# Fitting a minibinder to a metal-sensitive repressor

A lysine stands out from the target's helical surface, where both helices of the starting minibinder reach it. The target is a metal-sensitive transcriptional repressor from the Terrabacteria group, possibly just one domain of it.

Target sequence: MNEHHHHAHENTKLIINRLSRAIGHLESVKKMVEDGRECSEILIQIAAVKSAVNNIGKLILQDHISHCIVNAVETGDKKVLDDLNRAIDQFIK

Starting binder: SAISSLSPATRRYIARSTVAIMISAVKSLMARSEAAEEGASEEEEEEQEEDFRSLLRFIRRKLRLARRLLDPD

Computed backbone of the complex, before any changes:
């Protein structure tokens, strides 16, 4: 990820905080498995972690577009656009 | 191509507008996702996943346009 996509640490802190929360939630789910909790209860928590991670991805995309893509268009840096497009292709199948 | 007949200033203007549209679309999706995050049902999670995939397709289309505006040949 390009170092130039962040100039203020506000979005970085938000992303890290959400990642930390998702990690803690997943650790809790791991403990539920160790403790032999019911499968349906565990699956509900896994779905919640999946949703949280997906939303972190959306935040990263928003941040990248807002800071890195604007600059790439201003400077004519076609490689940044190509790299993001390639990453998106991996998510879409 | 038709893009290559546009002035450099016009191409730059359209590229900036395209980026603004992408930013707006991502912000709109994030606002809906934040409202639903705390109590999302299985049906709501499936809808959010499809919304995200649709956003990615939209962004891909706009990136291709911006790419051509920067290098029309």
């Amino acid at each position: 990820m390009n170092e130039h996509h962040h100039h203020a640490h506000e979005n970085t802190k938000l992303i890290i905080n959400r990642l930390s929360r998702a990690i803690g939630h997943l650790e809790s789910v791991k403990k539920m498995v160790e403790d032999g909790r019911e499968c349906s209860e565990i699956l509900i928590q896994i779905a919640a972690v999946k949703s949280a991670v997906n939303n972190i991805g959306k935040l990263i995309l928003q941040d990248h577009i807002s800071h890195c893509i604007v600059n790439a268009v201003e400077t004519g840096d076609k490689k940044v656009l190509d790299d993001l497009n390639r990453a998106i292709d991996q998510f879409i199948k | 191509s038709a893009i290559s007949s546009l002035s450099p200033a016009t191409r730059r203007y359209i590229a900036r507008s395209t980026v603004a549209i992408m930013i707006s679309a991502v912000k709109s999706l994030m606002a809906r996702s934040e409202a639903a995050e705390e109590g999302a049902s299985e049906e709501e999670e499936e809808e959010q996943e499809e919304d995200f995939r649709s956003l990615l397709r939209f962004i891909r289309r706009k990136l291709r346009l911006a790419r051509r505006l920067l290098d029309p040949d």

That lysine is target Lys58. All structures and outcomes here come from comparing computed models, with nothing measured. Each variant makes replacements in the working design, the best binder so far.

## Variant 1

What happens with Ala15Tyr, where the binder's alanine only grazes target Val73?

The variant ranks far worse. No reliable binding arrangement emerges, perhaps because this spot on the first helix lacks room for a ring.

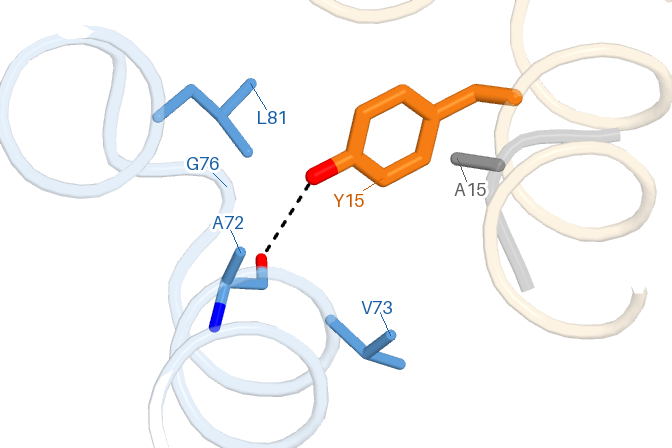
Ala15Tyr near target Val73 and Leu81, with the old side chain gray, the new one orange and target residues blue. Throughout, dashed lines are the polar contacts of just the one model drawn; the description keeps to bonds found in a majority of the models.

## Variant 2

Binder Glu37 brushes target Arg18, Glu45 has no steady partner, and Gln48 brushes target Lys58. How does Glu37His + Glu45Phe + Gln48Asn fare?

It ranks better and becomes the working design. Phe45 settles against target Ala47 and Ser51, His37 makes no lasting contact, and Asn48 still skims the lysine. Covering small residues with a ring plausibly helps, though no replacement is tested alone.

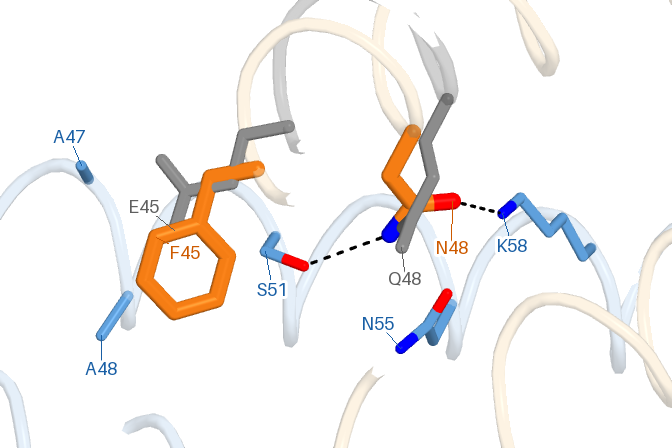
Glu45Phe + Gln48Asn beside target Ala47, Ser51 and Lys58.

## Variant 3

What does Ala15Leu + Val26Thr + Glu49Met do? The alanine grazes target Val73, the valine meets target Leu61 and Gln62, and the glutamate forms a salt bridge with target Lys50.

Predicted binding is much weaker. Leu15 rests on target Val73, Thr26 on target Gln62 and Ile65, and Met49 on target Asn54. Other first-helix contacts with target Ile65, Val70 and Glu74 disappear, suggesting that the helix shifts.

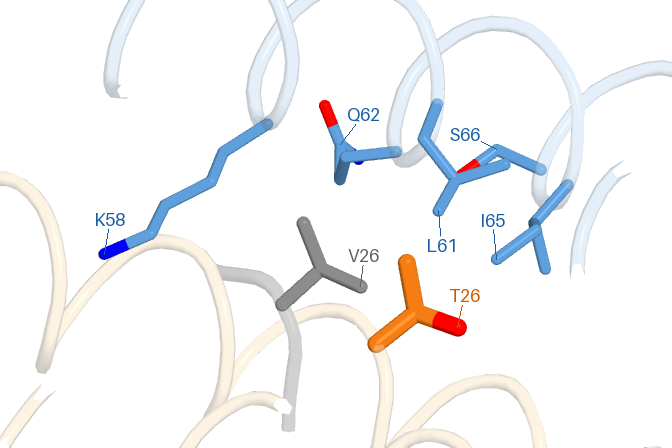
Val26Thr among target Leu61, Gln62 and Ile65.

## Variant 4

Binder Arg53 leans on target Ile92 and hydrogen-bonds to its backbone. Does Arg53Met change anything?

The ranking hardly moves, and arginine stays. Met53 lies against target Phe91 and Ile92, so nonpolar contact may offset the lost bond.

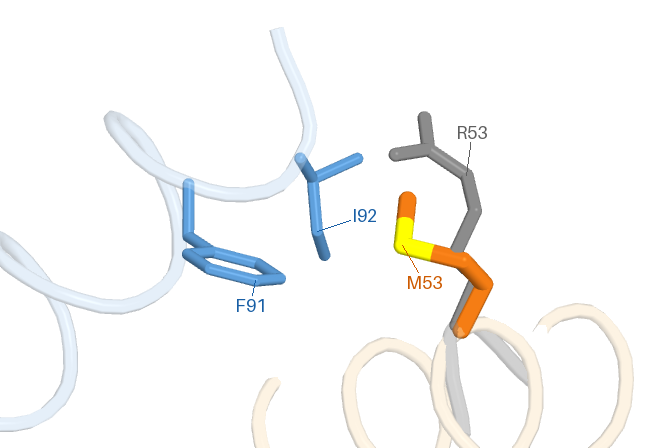
Arg53Met beside target Phe91 and Ile92.

## Variant 5

What follows when Glu49Gly removes the binder side chain paired with target Lys50?

Predicted binding is about the same, and the replacement is not kept. Gly49 scarcely reaches target Asn54. The salt bridge seems to add little, as is common when charges are exposed to water.

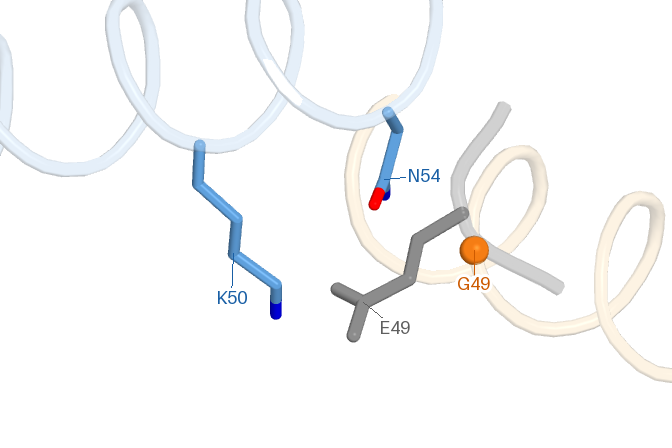
Glu49Gly near target Lys50 and Asn54.

## Variant 6

Binder Ile23 sits against target Ile65 and Ser66. How does Ile23Ala compare?

It ranks about level, so isoleucine remains. Ala23 only brushes target Ile65, and second-helix contacts with target Ile65 and Ile69 lapse. Bulk at position 23 appears dispensable.

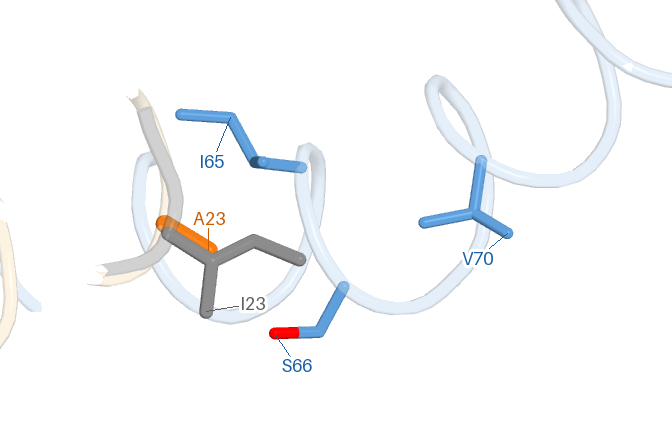
Ile23Ala facing target Ile65, Ser66 and Val70.

## Variant 7

What comes of Asn48His + Phe52Gln + Leu70Ile? The asparagine skims target Lys58, the phenylalanine contacts target Asn54, Lys58 and Phe91, and the leucine meets target Gly76 and Lys78.

The combination is expected to hurt greatly. The binder cannot be placed with confidence. Losing the aromatic ring is a plausible cause, but the other replacements may contribute.

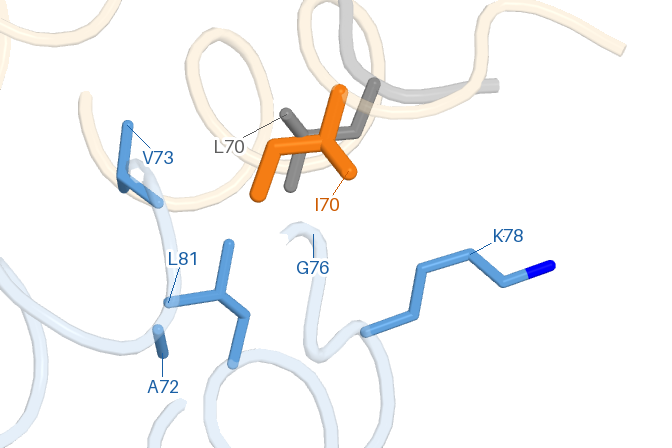
Leu70Ile near target Gly76 and Lys78.

## Variant 8

Binder Glu49 pairs with target Lys50, while Ile59 nestles against target Ile65 and Ile88. Where does Glu49Met + Ile59Gln rank?

It falls far below the working design, with no dependable model of the complex. A polar amide probably suits those isoleucines poorly, since they offer it no side-chain hydrogen bonds, though its effect is not isolated.

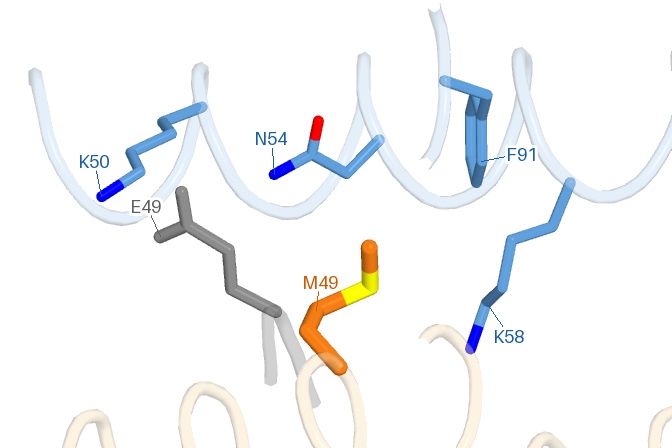
Glu49Met beside target Lys50 and Asn54.

## Variant 9

What about His37Glu + Ala66Leu, where the histidine lacks a steady partner and the alanine just reaches target Leu81?

This variant is predicted to bind more weakly. Glu37 hydrogen-bonds to target Asn55 and Leu66 meets target Val73, but the first helix gives up contacts with target Lys58, Leu61 and Glu74. Those losses may outweigh the gains.

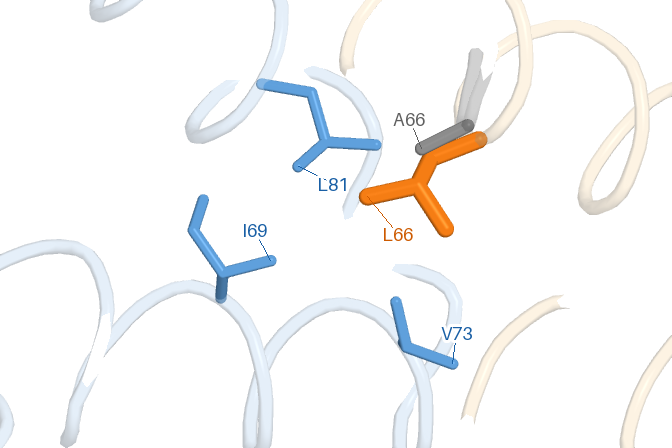
Ala66Leu among target Ile69, Val73 and Leu81.

## Variant 10

Binder Leu29 lies along target Lys58, and Glu49 pairs with target Lys50. What does Leu29Ser + Glu49Met bring?

Predicted binding is tighter, and both replacements carry forward. Ser29 keeps touching target Lys58 and adds hydrogen bonding, partly through the backbone, while Met49 rests on target Asn54. Binder Asp51 gains a salt bridge to the same lysine, and new hydrogen bonds reach target Asn54 and Asn55. This polar network may explain the pair's advantage.

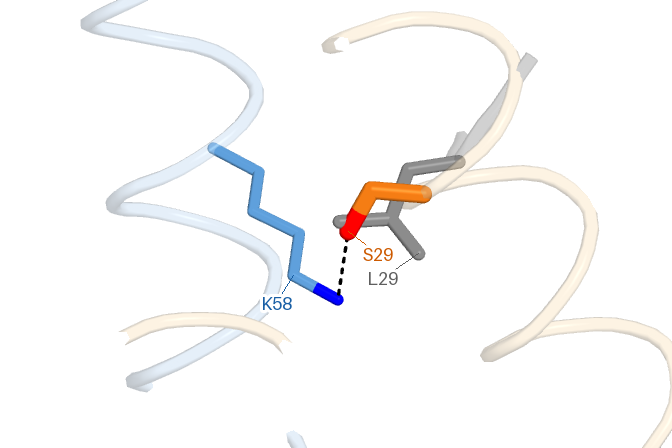
Leu29Ser next to target Lys58.

## Variant 11

How does Ala66Leu behave alone, with the alanine still grazing target Leu81?

It makes little difference to the ranking and is set aside. Leu66 contacts target Val73 and Leu81, but binder Arg16 again loses its packing against target Glu74, among other losses. The added bulk seems merely to trade contacts.

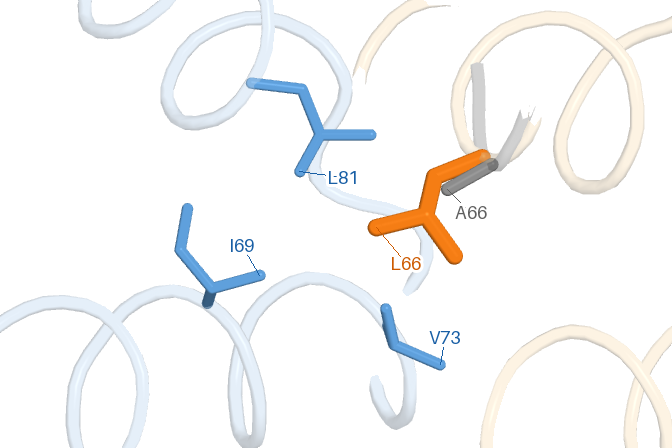
Ala66Leu facing target Ile69, Val73 and Leu81.

## Variant 12

Binder Ser33 hydrogen-bonds to target Asn55 and Lys58. What is the effect of Ser33Gly?

The replacement is expected to help and joins the working design. Gly33 only brushes those residues, binder Met49 gains contact with target Lys50, and binder Arg53 loses its bond to target Ile92. These contacts do not explain the gain; glycine may let the helix settle differently.

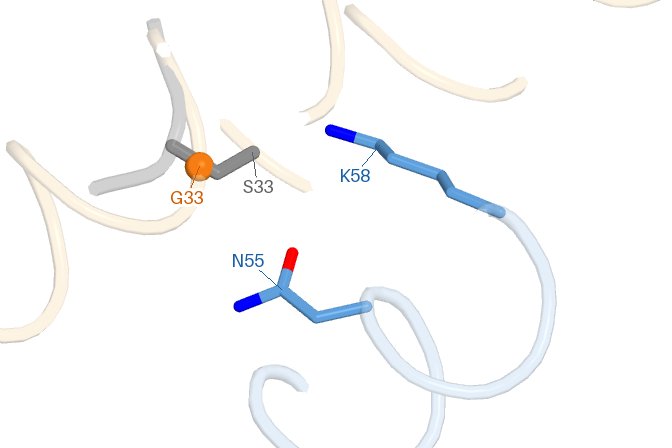
Ser33Gly beside target Asn55 and Lys58.

## Variant 13

How does Glu46Asp + Leu55Trp + Arg67Tyr turn out? The glutamate pairs with target Lys50, the leucine skims target Lys58 and Leu61, and the arginine pairs with target Asp82 while touching the target's like-charged Lys78.

It ranks much worse, and its placement is uncertain. Disrupted salt bridges or crowding by tryptophan could be responsible.

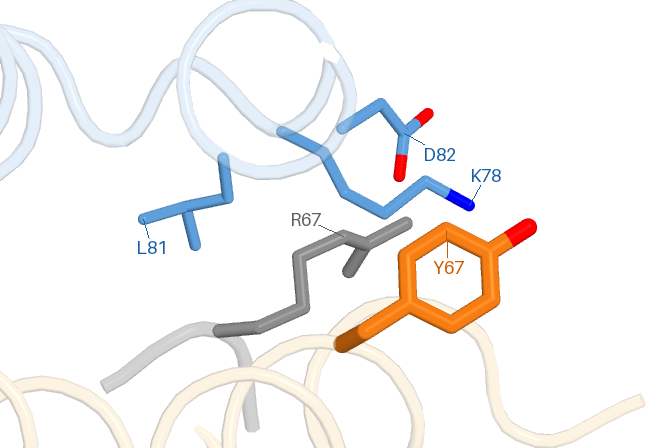
Arg67Tyr near target Lys78, Leu81 and Asp82.

## Variant 14

Binder Ala15 grazes target Val73, Phe45 covers target Ala47, Ala48 and Ser51, and Asn48 now hydrogen-bonds to target Ser51, Asn54, Asn55 and Lys58. What happens with Ala15Met + Phe45Arg + Asn48Leu?

Much weaker binding is predicted, without a convincing complex. Removing the ring, removing the amide and enlarging position 15 are all possible causes.

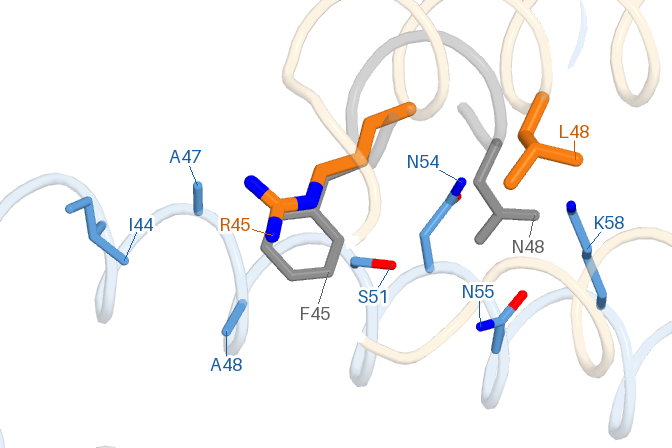
Phe45Arg + Asn48Leu near target Ala47, Ser51, Asn55 and Lys58.

## Variant 15

What does Ser28Gly + His37Glu + Pro72Ala do at positions with no steady target contact?

The variant ranks better, and all three replacements are kept. The restored Glu37 touches target Ala52 and hydrogen-bonds to target Asn55, while the other new residues still lack partners. Binder Arg53 regains its bond to target Ile92. Glutamate may contribute, but variants 2 and 9 suggest that its value depends on context.

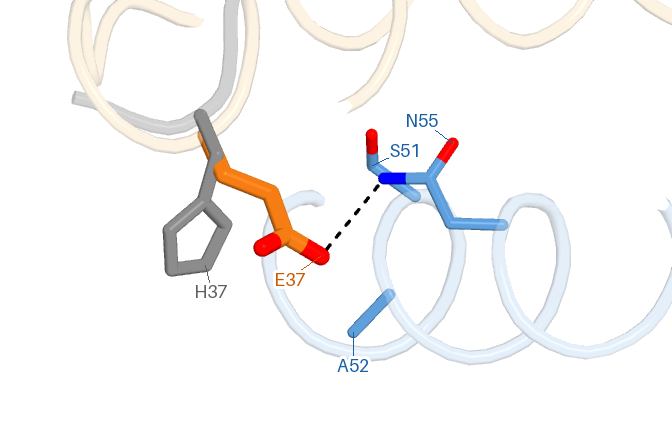
His37Glu beside target Ser51, Ala52 and Asn55.

## Variant 16

Binder Met49 rests on target Lys50 and Asn54, Leu56 on target Ile88, Phe91 and Ile92, and Arg57 lightly on target Ile92. How does Met49Phe + Leu56Asp + Arg57His compare?

The set is expected to hurt badly and yields no trustworthy arrangement. Burying aspartate's charge in a hydrophobic patch is the likeliest problem, although it is not tested separately.

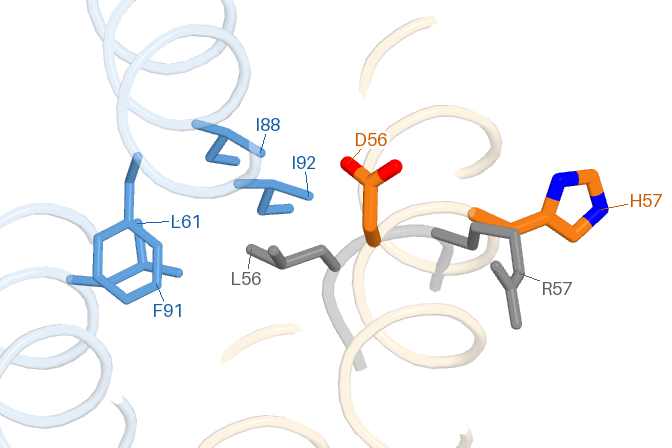
Leu56Asp + Arg57His facing target Ile88, Phe91 and Ile92.

## Variant 17

What results from Met30Leu + Gly33Ser + Phe45Glu? The methionine touches target Lys58, Leu59 and Gln62, the glycine backbone bonds to target Asn55, and the phenylalanine covers target Ala47, Ala48 and Ser51.

Predicted binding weakens. Leu30 keeps the same partners, and Ser33 hydrogen-bonds to target Asn55 and Lys58. Glu45 bonds to target Ser51 but leaves the alanines, while binder Asn48 loses bonds to target Ser51 and Asn55. Both losing the ring and undoing variant 12 may count against it.

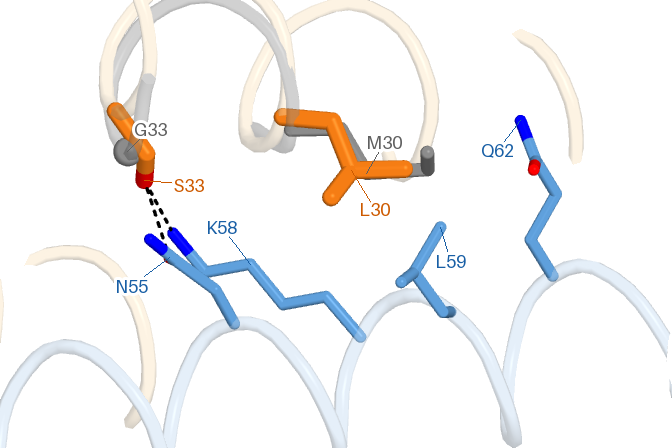
Met30Leu + Gly33Ser along target Asn55, Lys58, Leu59 and Gln62.

## Variant 18

Binder Leu56 contacts target Ile88, Phe91 and Ile92, while Arg60 touches target Ile88 and pairs with target Asp89. Where does Leu56Trp + Arg60Leu land?

It ranks far worse. Trp56 keeps the leucine's partners and adds target Gly57 and Leu61. Leu60 meets target Asn85 and Ile88 but cannot form the salt bridge. That loss may matter, and contacts lost elsewhere with target Ile44, Asn54 and Ile65 suggest that the large ring displaces the binder.

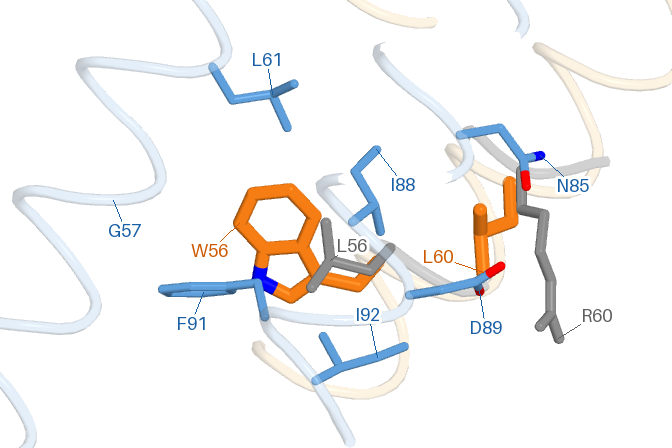
Leu56Trp + Arg60Leu among target Leu61, Ile88, Asp89 and Phe91.

## What this target wants from a binder

The best design is variant 15, which ranks far above the start and carries Ser28Gly + Leu29Ser + Ser33Gly + Glu45Phe + Gln48Asn + Glu49Met + Pro72Ala.

Final binder: SAISSLSPATRRYIARSTVAIMISAVKGSMARGEAAEEGASEEEFEENMEDFRSLLRFIRRKLRLARRLLDAD

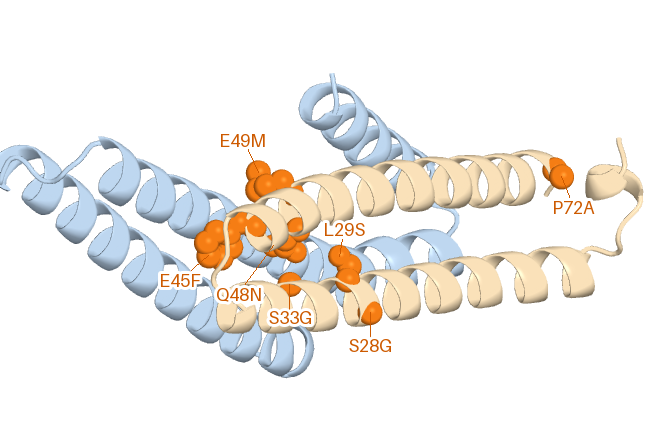
The final complex, with the target pale blue, the binder pale orange and side chains that differ from the start as orange spheres.

The predictions favor polar partners around target Lys58, supplied by binder Ser29, Asn48 and Asp51, with tiny Gly33 beside target Asn55. They also favor aromatic rings at binder position 45, over target Ala47, Ala48 and Ser51, and at position 52, against target Lys58 and Phe91.

Medium-sized nonpolar side chains carry the hydrophobic interface. Binder Leu56 and Ile59 cover target Ile65, Ile88, Phe91 and Ile92, supported by binder Val19, Val26 and Leu63. The preferred models also keep binder Arg16, Arg60 and Arg67 paired with target Glu74, Asp89 and Asp82, respectively.

Binder positions 23, 49, 53 and 66 tolerate the single replacements tried. The predictions argue against bulk at binder position 15 and, less certainly because the replacements come in groups, against charge at 45, polar side chains at 26, 52, 56 or 59, and tryptophan at 55 or 56.